The target was a PCI domain-containing protein: MDISEFNEHLIAIRELMIQEKYSDALVTIDMLKELDKKGDNDFSYNLMHQLYQLDSNCRSAFHQQIILKIINDKFDKKQSINFTELSQILRENDKLKIDDEVLKKEVELLILRNLLKCKIEGNQIIFLT

The starting antibody Fv, numbered sequentially along each chain: VH: QVQLQESGPGLVKPSETLSLTCTVSGFSISKSNWHWVRQAPGKGLEWLGVITKNGKTYYNTPFTSRLTISVDTSKNQFSLKLSSVTAADTAVYYCAREYSVSLDHWGQGTLVTVSS VL: EIVLTQSPDFQSVTPKEKVTITCRASQSLPSPLHWYQQKPDQSPKLLIKHSFILASGIPSRFSGSGSGTDFTLTINSLEAEDAATYYCQQKNKDRFTFGQGTKLEIK

Co-folded model of the target and the binder:
Amino acid sequence: MDISEFNEHLIAIRELMIQEKYSDALVTIDMLKELDKKGDNDFSYNLMHQLYQLDSNCRSAFHQQIILKIINDKFDKKQSINFTELSQILRENDKLKIDDEVLKKEVELLILRNLLKCKIEGNQIIFLT
Amino acid sequence: QVQLQESGPGLVKPSETLSLTCTVSGFSISKSNWHWVRQAPGKGLEWLGVITKNGKTYYNTPFTSRLTISVDTSKNQFSLKLSSVTAADTAVYYCAREYSVSLDHWGQGTLVTVSS
Amino acid sequence: EIVLTQSPDFQSVTPKEKVTITCRASQSLPSPLHWYQQKPDQSPKLLIKHSFILASGIPSRFSGSGSGTDFTLTINSLEAEDAATYYCQQKNKDRFTFGQGTKLEIK
Repeated sequence: MDISEFNEHLIAIRELMIQEKYSDALVTIDMLKELDKKGDNDFSYNLMHQLYQLDSNCRSAFHQQIILKIINDKFDKKQSINFTELSQILRENDKLKIDDEVLKKEVELLILRNLLKCKIEGNQIIFLT
Repeated sequence: QVQLQESGPGLVKPSETLSLTCTVSGFSISKSNWHWVRQAPGKGLEWLGVITKNGKTYYNTPFTSRLTISVDTSKNQFSLKLSSVTAADTAVYYCAREYSVSLDHWGQGTLVTVSS
Repeated sequence: EIVLTQSPDFQSVTPKEKVTITCRASQSLPSPLHWYQQKPDQSPKLLIKHSFILASGIPSRFSGSGSGTDFTLTINSLEAEDAATYYCQQKNKDRFTFGQGTKLEIK
């Protein structure tokens, strides 16, 4: 894969992320990461840095999208939930295993973005309303 | 612009070797991956194999023992050899260029009939 | 091995109608899905890249969507020239796979 082909994939990834199609973007991101691991392509450090930046941002946005959907769909009218319960639902319903520190960070980001009306107290997410 | 053209005999006898060449113009063959795809009359597309720009080959599983894909960079060509053919190998054969994991340029195709 | 199953195999369609074709993968894809159009007596032509990006020169009435295992191709207002066979394609471990094809004919 040459530099021109790699850049075409980066353009596709960015376009998918603009459309909030994060799972589609992750397919291409993961494909490029696997090509780099194989050593079949000599990607420059700058291009790989761009790819890892897109990976981090896209994966976080994808996780937030799923977490928000679960909370809005399954915990409407509940007073609180703990992170262990949320982690279990993510694994069972969405087959998504997220590290506990990452999960807490994604919930904090959703609160900061005003997309989730909650506060965090210890290991609990307390709904405000 | 990039153009691909298949050439070779249109009639091959059973048990013999089918041999086709794809001539590439407007692009260096050493800079991409190159595929063979076939289509039996009235049927769907069947991927046969690829030769990568690094010279590695990958074949569809049913063809592993009969198929050889090779490249001649001095002529800007790549070739297909399929041994021990039967009537089941009667098809239109296409060559194609891989760009960004898709096949963006195709030859016009050449019909090969396997018949006595 | 990943198998791509298209639905329907064949559809008779009327101009101006909305047409939807599906492609289902036997497992989550490790690379982007692509769509090809093959008109009668012609070579296949790349139609949609990365499940949703139109190839150069493709009319905006075509669109694609989907992720994971389920993908769709939509023609929002069918034209007579869209009578063709459509194939989905993926790459896994350097091997390509096509769906079996979906043929659209004009009523």

All structures and outcomes here were computed, and none was confirmed by experiment.

## Candidate 1

Light-chain L29Y/H50Y replaced a leucine that grazed target Val27 and a histidine that rested on target His9 and Ala12. The pair was predicted to be deleterious relative to the starting design, which remained the template. No reliable pose emerged, so neither tyrosine could be singled out.

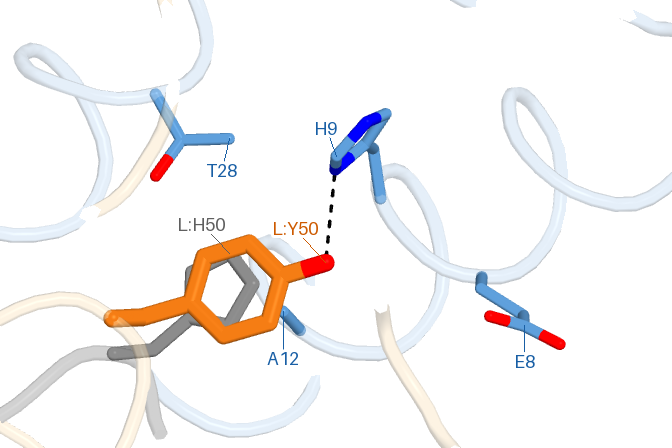
Light-chain H50Y near target His9 and Ala12, with the old side chain gray, the new one orange and target residues blue. The close-ups each come from a single predicted structure, whose polar contacts are dashed; a bond that most other predictions lack is treated as absent in the text.

## Candidate 2

In light-chain F52Y/D94Q, the old phenylalanine lay against target Glu15 and Leu16, and the aspartate formed a salt bridge with target Lys38. The predicted effect was deleterious. The binder could not be placed confidently, leaving the roles of the added hydroxyl and lost charge unresolved.

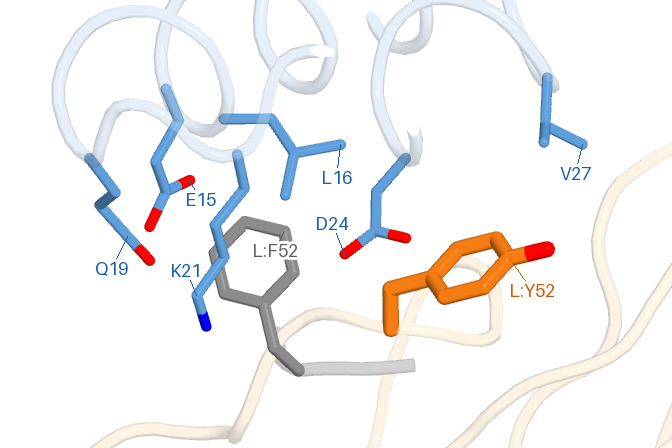
Light-chain F52Y with target Glu15, Leu16 and Lys21.

## Candidate 3

Light-chain L29V/F52Y shortened the leucine near target Val27 and again altered the ring on target Glu15 and Leu16. This was predicted to be deleterious too, and its pose was uncertain. Suspicion fell on the recurring tyrosine, although it was never tested alone.

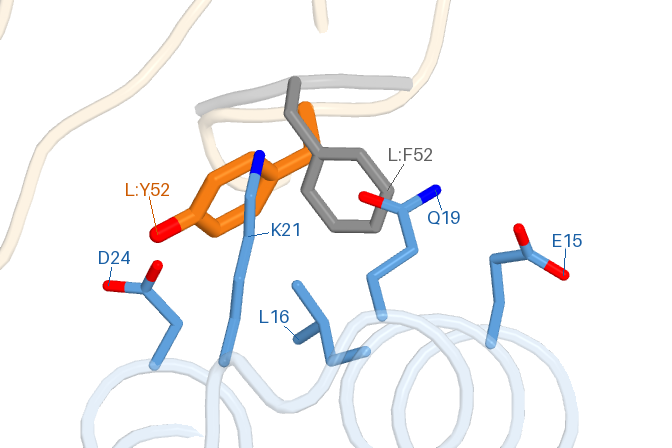
Light-chain F52Y beside target Glu15, Leu16 and Gln19.

## Candidate 4

Heavy-chain S100L/V101T changed CDR-H3. The serine had a backbone hydrogen bond with target Glu5, a hydrogen bond to Glu8 and packing against His9, while the valine touched target Met31. On this template, the mutations were predicted to be deleterious. There was no dependable structure to explain why.

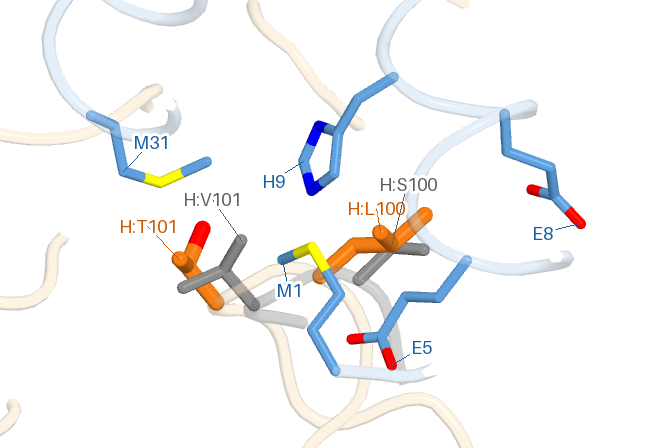
Heavy-chain S100L/V101T with target Glu5, Glu8, His9 and Met31.

## Candidate 5

Heavy-chain K53F came with light-chain P30Y. The lysine had skimmed target Met1 and Asp2, and the proline target Val27 and Met31. The combination came out as deleterious in the prediction. Its geometry was unresolved, but these marginal sites may have lacked room for aromatic rings.

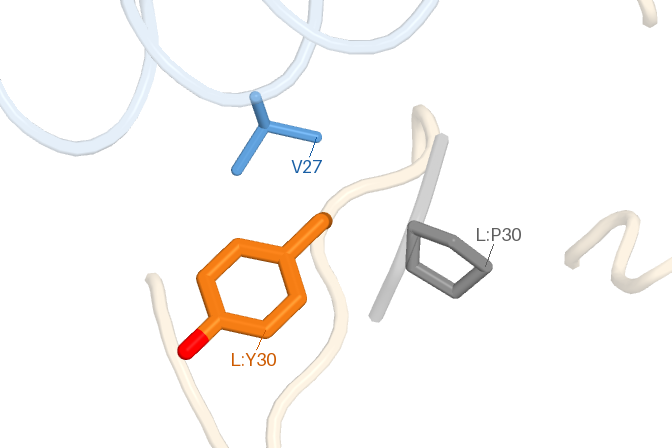
Light-chain P30Y next to target Val27.

## Candidate 6

Light-chain P30S/F52A removed the proline bordering target Val27 and Met31 and the ring lying on target Glu15 and Leu16. It was predicted to be strongly beneficial and became the template.

Light-chain Ser30 stayed peripheral, while Ala52 settled against target Lys21. Light-chain Ser51 gained a hydrogen bond to target Asp24, and light-chain His50 shifted its packing from target His9 to Thr28. Heavy-chain Lys53 formed a salt bridge with target Glu5, while light-chain Asp94 lost its bridge to target Lys38. Such widespread changes suggest that the Fv reseated, perhaps because a methyl group let CDR-L2 approach where a ring could not. Neither mutation was isolated, however.

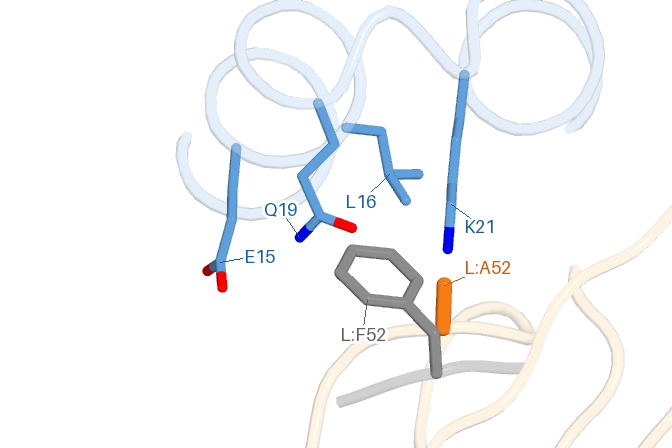
Light-chain F52A among target Glu15, Leu16, Gln19 and Lys21.

## Candidate 7

Light-chain S31Y/P32L enlarged neighbouring residues that both leaned on target Met31. Against the new template, it was predicted to be strongly deleterious. No trustworthy pose was found; crowding around the methionine or loss of proline's backbone constraint could have been responsible.

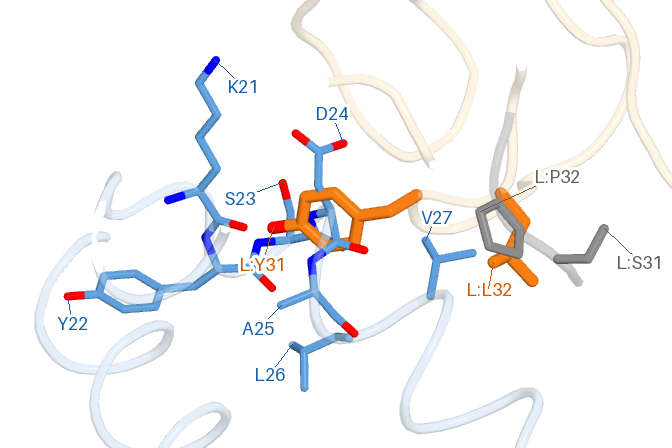
Light-chain S31Y/P32L with the target stretch from Lys21 to Val27.

## Candidate 8

Heavy-chain V101S and light-chain P32A trimmed a valine lightly touching target His9 and Met31 and a proline seated on that methionine. A strongly deleterious effect was predicted. The complex could not be modelled confidently, but the smaller side chains may have left the hydrophobic methionine poorly covered.

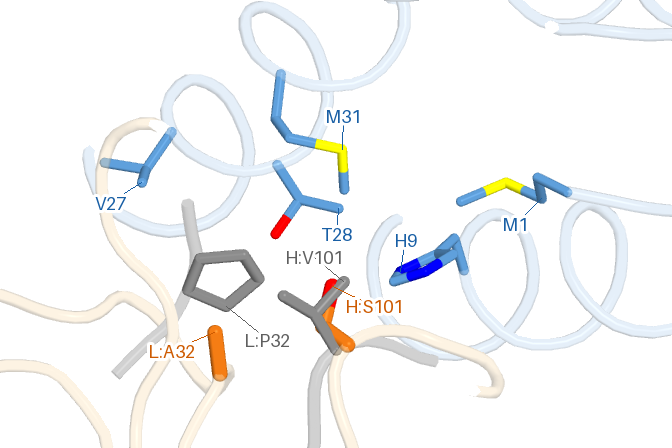
Heavy-chain V101S and light-chain P32A around target His9, Thr28 and Met31.

## Candidate 9

Light-chain S30Y/H50D replaced a serine at the fringe of target Val27 and Met31, plus a histidine that hydrogen-bonded to target His9 and contacted Ala12 and Thr28. The pair was predicted to be strongly deleterious, with no settled placement. Aspartate plausibly lacked the ring's reach and brought negative charge toward an already acidic surface, though the tyrosine may also have contributed.

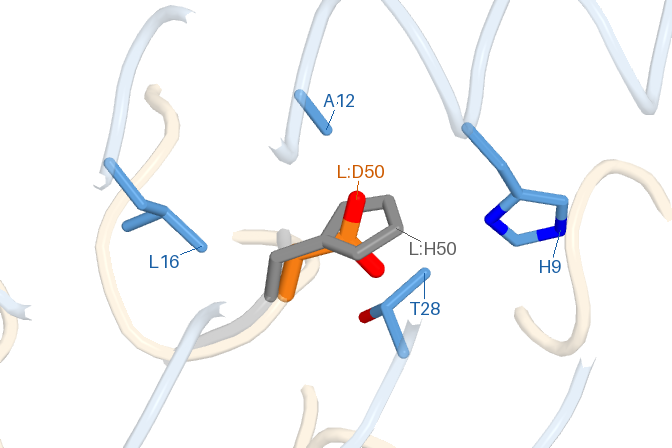
Light-chain H50D facing target His9, Ala12 and Thr28.

## Candidate 10

In light-chain S30D/S31Y, the first serine had only brushed target Val27 and Met31, whereas the second sat against Met31. The prediction was strongly deleterious and gave no reliable contacts. As in candidate 7, a tyrosine at light-chain position 31 may have been too large.

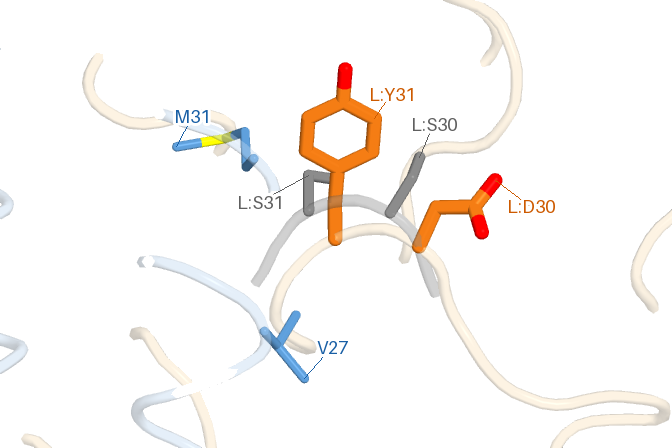
Light-chain S30D/S31Y beside target Val27 and Met31.

## Candidate 11

Heavy-chain S100L was paired with light-chain I53L. The serine had a backbone hydrogen bond with target Glu5 and touched His9, and the isoleucine covered target Ala12, Glu15 and Leu16. Predicted to be beneficial, both mutations entered the template.

Heavy-chain Leu100 kept the backbone bond and spread across target Glu5, Glu8 and His9, while light-chain Leu53 kept isoleucine's partners. Light-chain Gly66 gained a backbone hydrogen bond to target Asp24. In exchange, heavy-chain Tyr99 lost its hydrogen bond to target Ser4 and its packing on Glu8, and light-chain Lys49 lost its salt bridge to that glutamate. Broader packing along the helix may have outweighed those losses, since even glutamates offer nonpolar stems, but either mutation could have driven the gain.

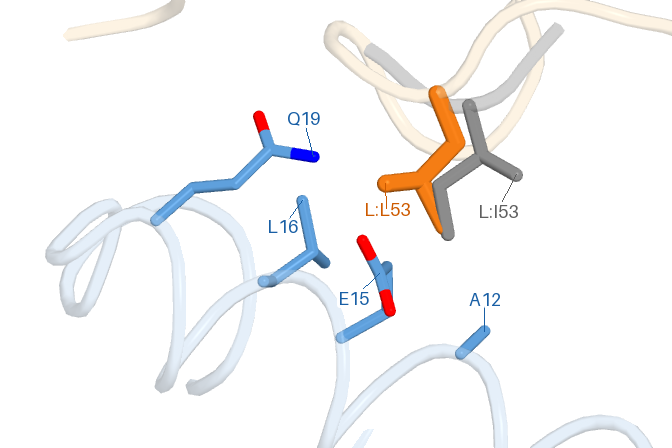
Light-chain I53L against target Ala12, Glu15 and Leu16.

## Candidate 12

Heavy-chain V101T and light-chain S30P changed a valine resting on target Met31 and a serine scarcely reaching it. This candidate was predicted to be beneficial and took over as the template.

The contacts stayed the same and did not explain the gain. Threonine preserves valine's branched shape, and proline may have steadied CDR-L1. Its return suggests that the serine from candidate 6 was dispensable. Both mutations from candidate 4 were now present, so their effect apparently depended on the surrounding interface.

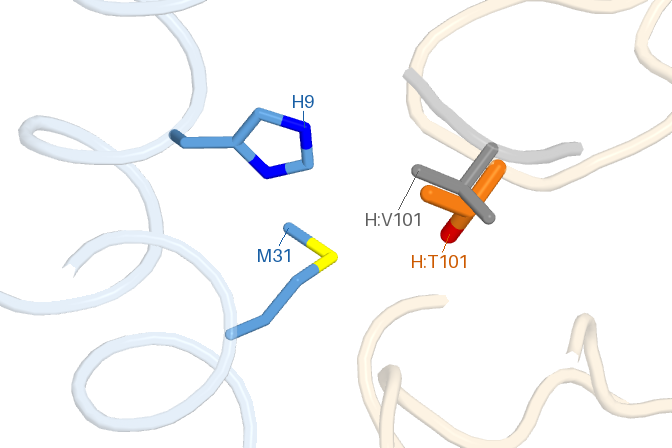
Heavy-chain V101T near target His9 and Met31.

## Candidate 13

Heavy-chain T101Q lengthened the residue on target Met31, and light-chain S31T added a methyl group to a serine just reaching target Val27 and Met31. Together they were predicted to be strongly deleterious. Yet both new residues contacted the methionine, and glutamine added a hydrogen bond to target His9. The contacts alone did not account for the loss; ordering and desolvating a flexible amide may have cost more than the bond returned.

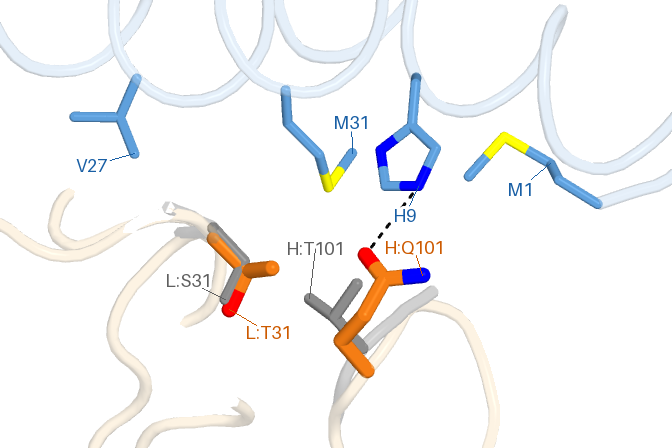
Heavy-chain T101Q and light-chain S31T with target His9, Val27 and Met31.

## Candidate 14

Light-chain P30Y/S31K replaced residues at the edge of target Met31, the serine also grazing target Val27. The computed effect was strongly deleterious. No convincing pose resulted, but the outcome matched earlier candidates that put bulky side chains into CDR-L1.

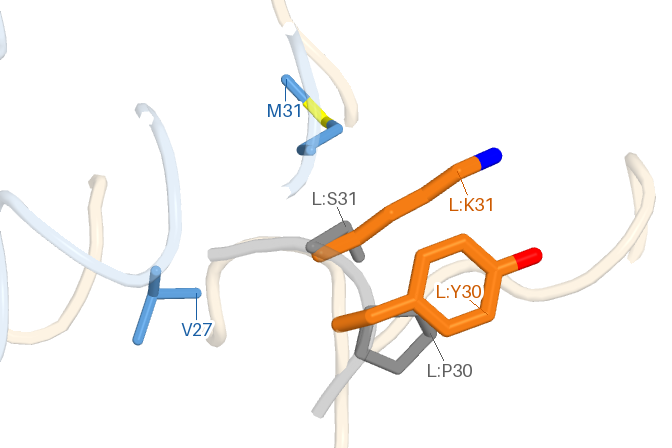
Light-chain P30Y/S31K by target Val27 and Met31.

## Candidate 15

Heavy-chain K53Y/Y99K exchanged a lysine salt-bridged to target Glu5 and a tyrosine in faint contact with target Glu8. The swap was predicted to be deleterious. Heavy-chain Lys99 bridged to target Glu8 and light-chain Gly66 gained a backbone hydrogen bond to target Ser23, but heavy-chain Tyr53 merely brushed target Met1. The original salt bridge may have been worth more than its replacement.

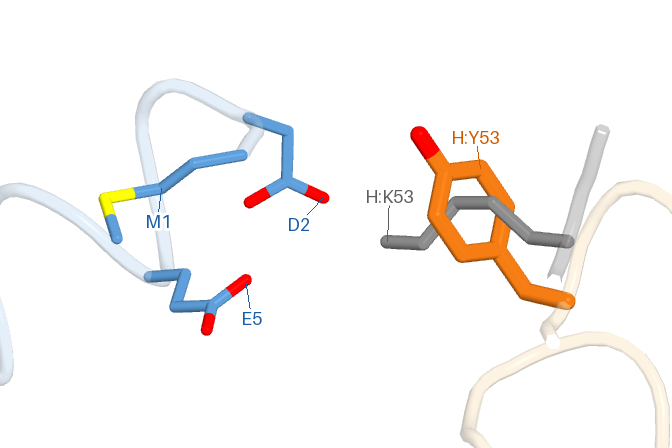
Heavy-chain K53Y with target Met1, Asp2 and Glu5.

## Candidate 16

Heavy-chain T101F and light-chain H50W replaced the threonine on target Met31 and the histidine engaging target His9, Ala12 and Thr28. They were predicted to be strongly deleterious. The binding mode was left uncertain, possibly because one or both rings overfilled the available space.

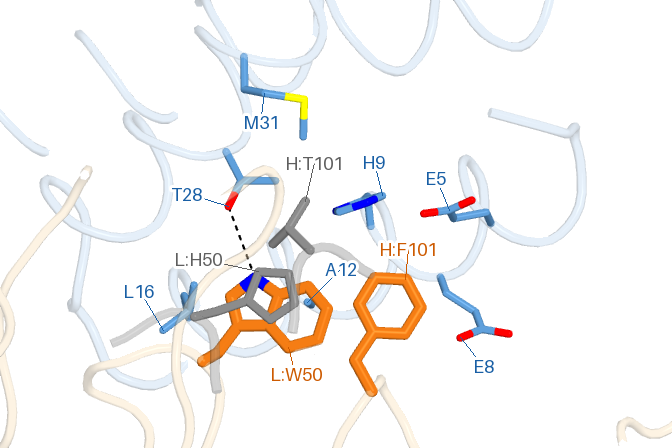
Heavy-chain T101F and light-chain H50W among target His9, Ala12, Thr28 and Met31.

## Candidate 17

Heavy-chain T101S took a methyl group from the threonine against target Met31, while light-chain S31T gave one to the serine near target Val27 and Met31. The outcome was predicted to be deleterious. Light-chain Thr31 met the methionine, but heavy-chain Ser101 held no steady contact, suggesting that the new packing did not compensate for the old.

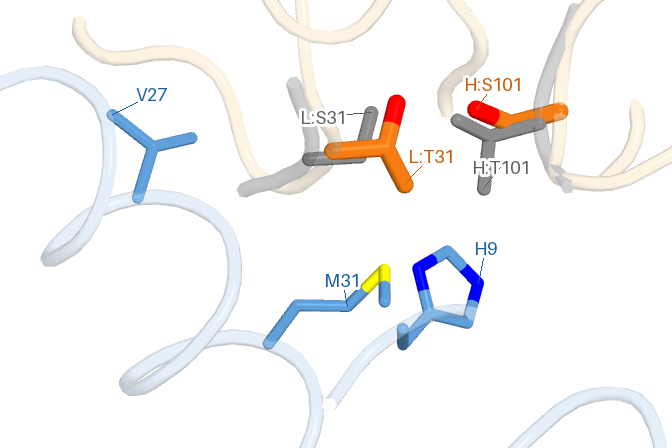
Heavy-chain T101S and light-chain S31T near target His9, Val27 and Met31.

## What the predictions favored

Candidate 12 ranked best, far above the start, and carried heavy-chain S100L/V101T and light-chain F52A/I53L: VH: QVQLQESGPGLVKPSETLSLTCTVSGFSISKSNWHWVRQAPGKGLEWLGVITKNGKTYYNTPFTSRLTISVDTSKNQFSLKLSSVTAADTAVYYCAREYLTSLDHWGQGTLVTVSS VL: EIVLTQSPDFQSVTPKEKVTITCRASQSLPSPLHWYQQKPDQSPKLLIKHSALLASGIPSRFSGSGSGTDFTLTINSLEAEDAATYYCQQKNKDRFTFGQGTKLEIK

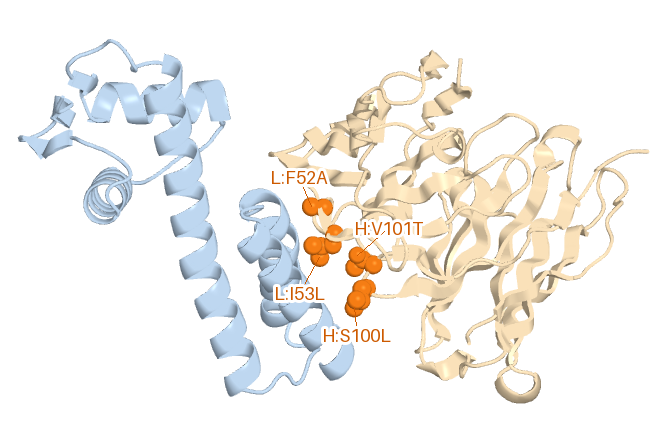
The final complex, with the target pale blue, the binder pale orange and side chains differing from the start as orange spheres.

In the light chain, the predictions favored a compact CDR-L2: His50 linking target His9, Ala12 and Thr28, Ser51 hydrogen-bonding to target Asp24, a small Ala52 against target Lys21, and an aliphatic Leu53 over target Ala12, Glu15 and Leu16. Light-chain Gly64 and Gly66 added backbone hydrogen bonds to target Lys21 and Asp24, respectively, and light-chain Pro32 covered target Thr28 and Met31.

In the heavy chain, they favored a positive Lys53 opposite target Glu5, a hydrophobic Leu100 along target Glu5, Glu8 and His9, and a small, branched Thr101 on target Met31.

Because mutations came in pairs, individual preferences remain inferences. The patterns to avoid were bulky residues at light-chain positions 30 to 32, an aromatic ring at light-chain position 52, replacement of light-chain His50, and either shrinking or lengthening the side chain at heavy-chain position 101.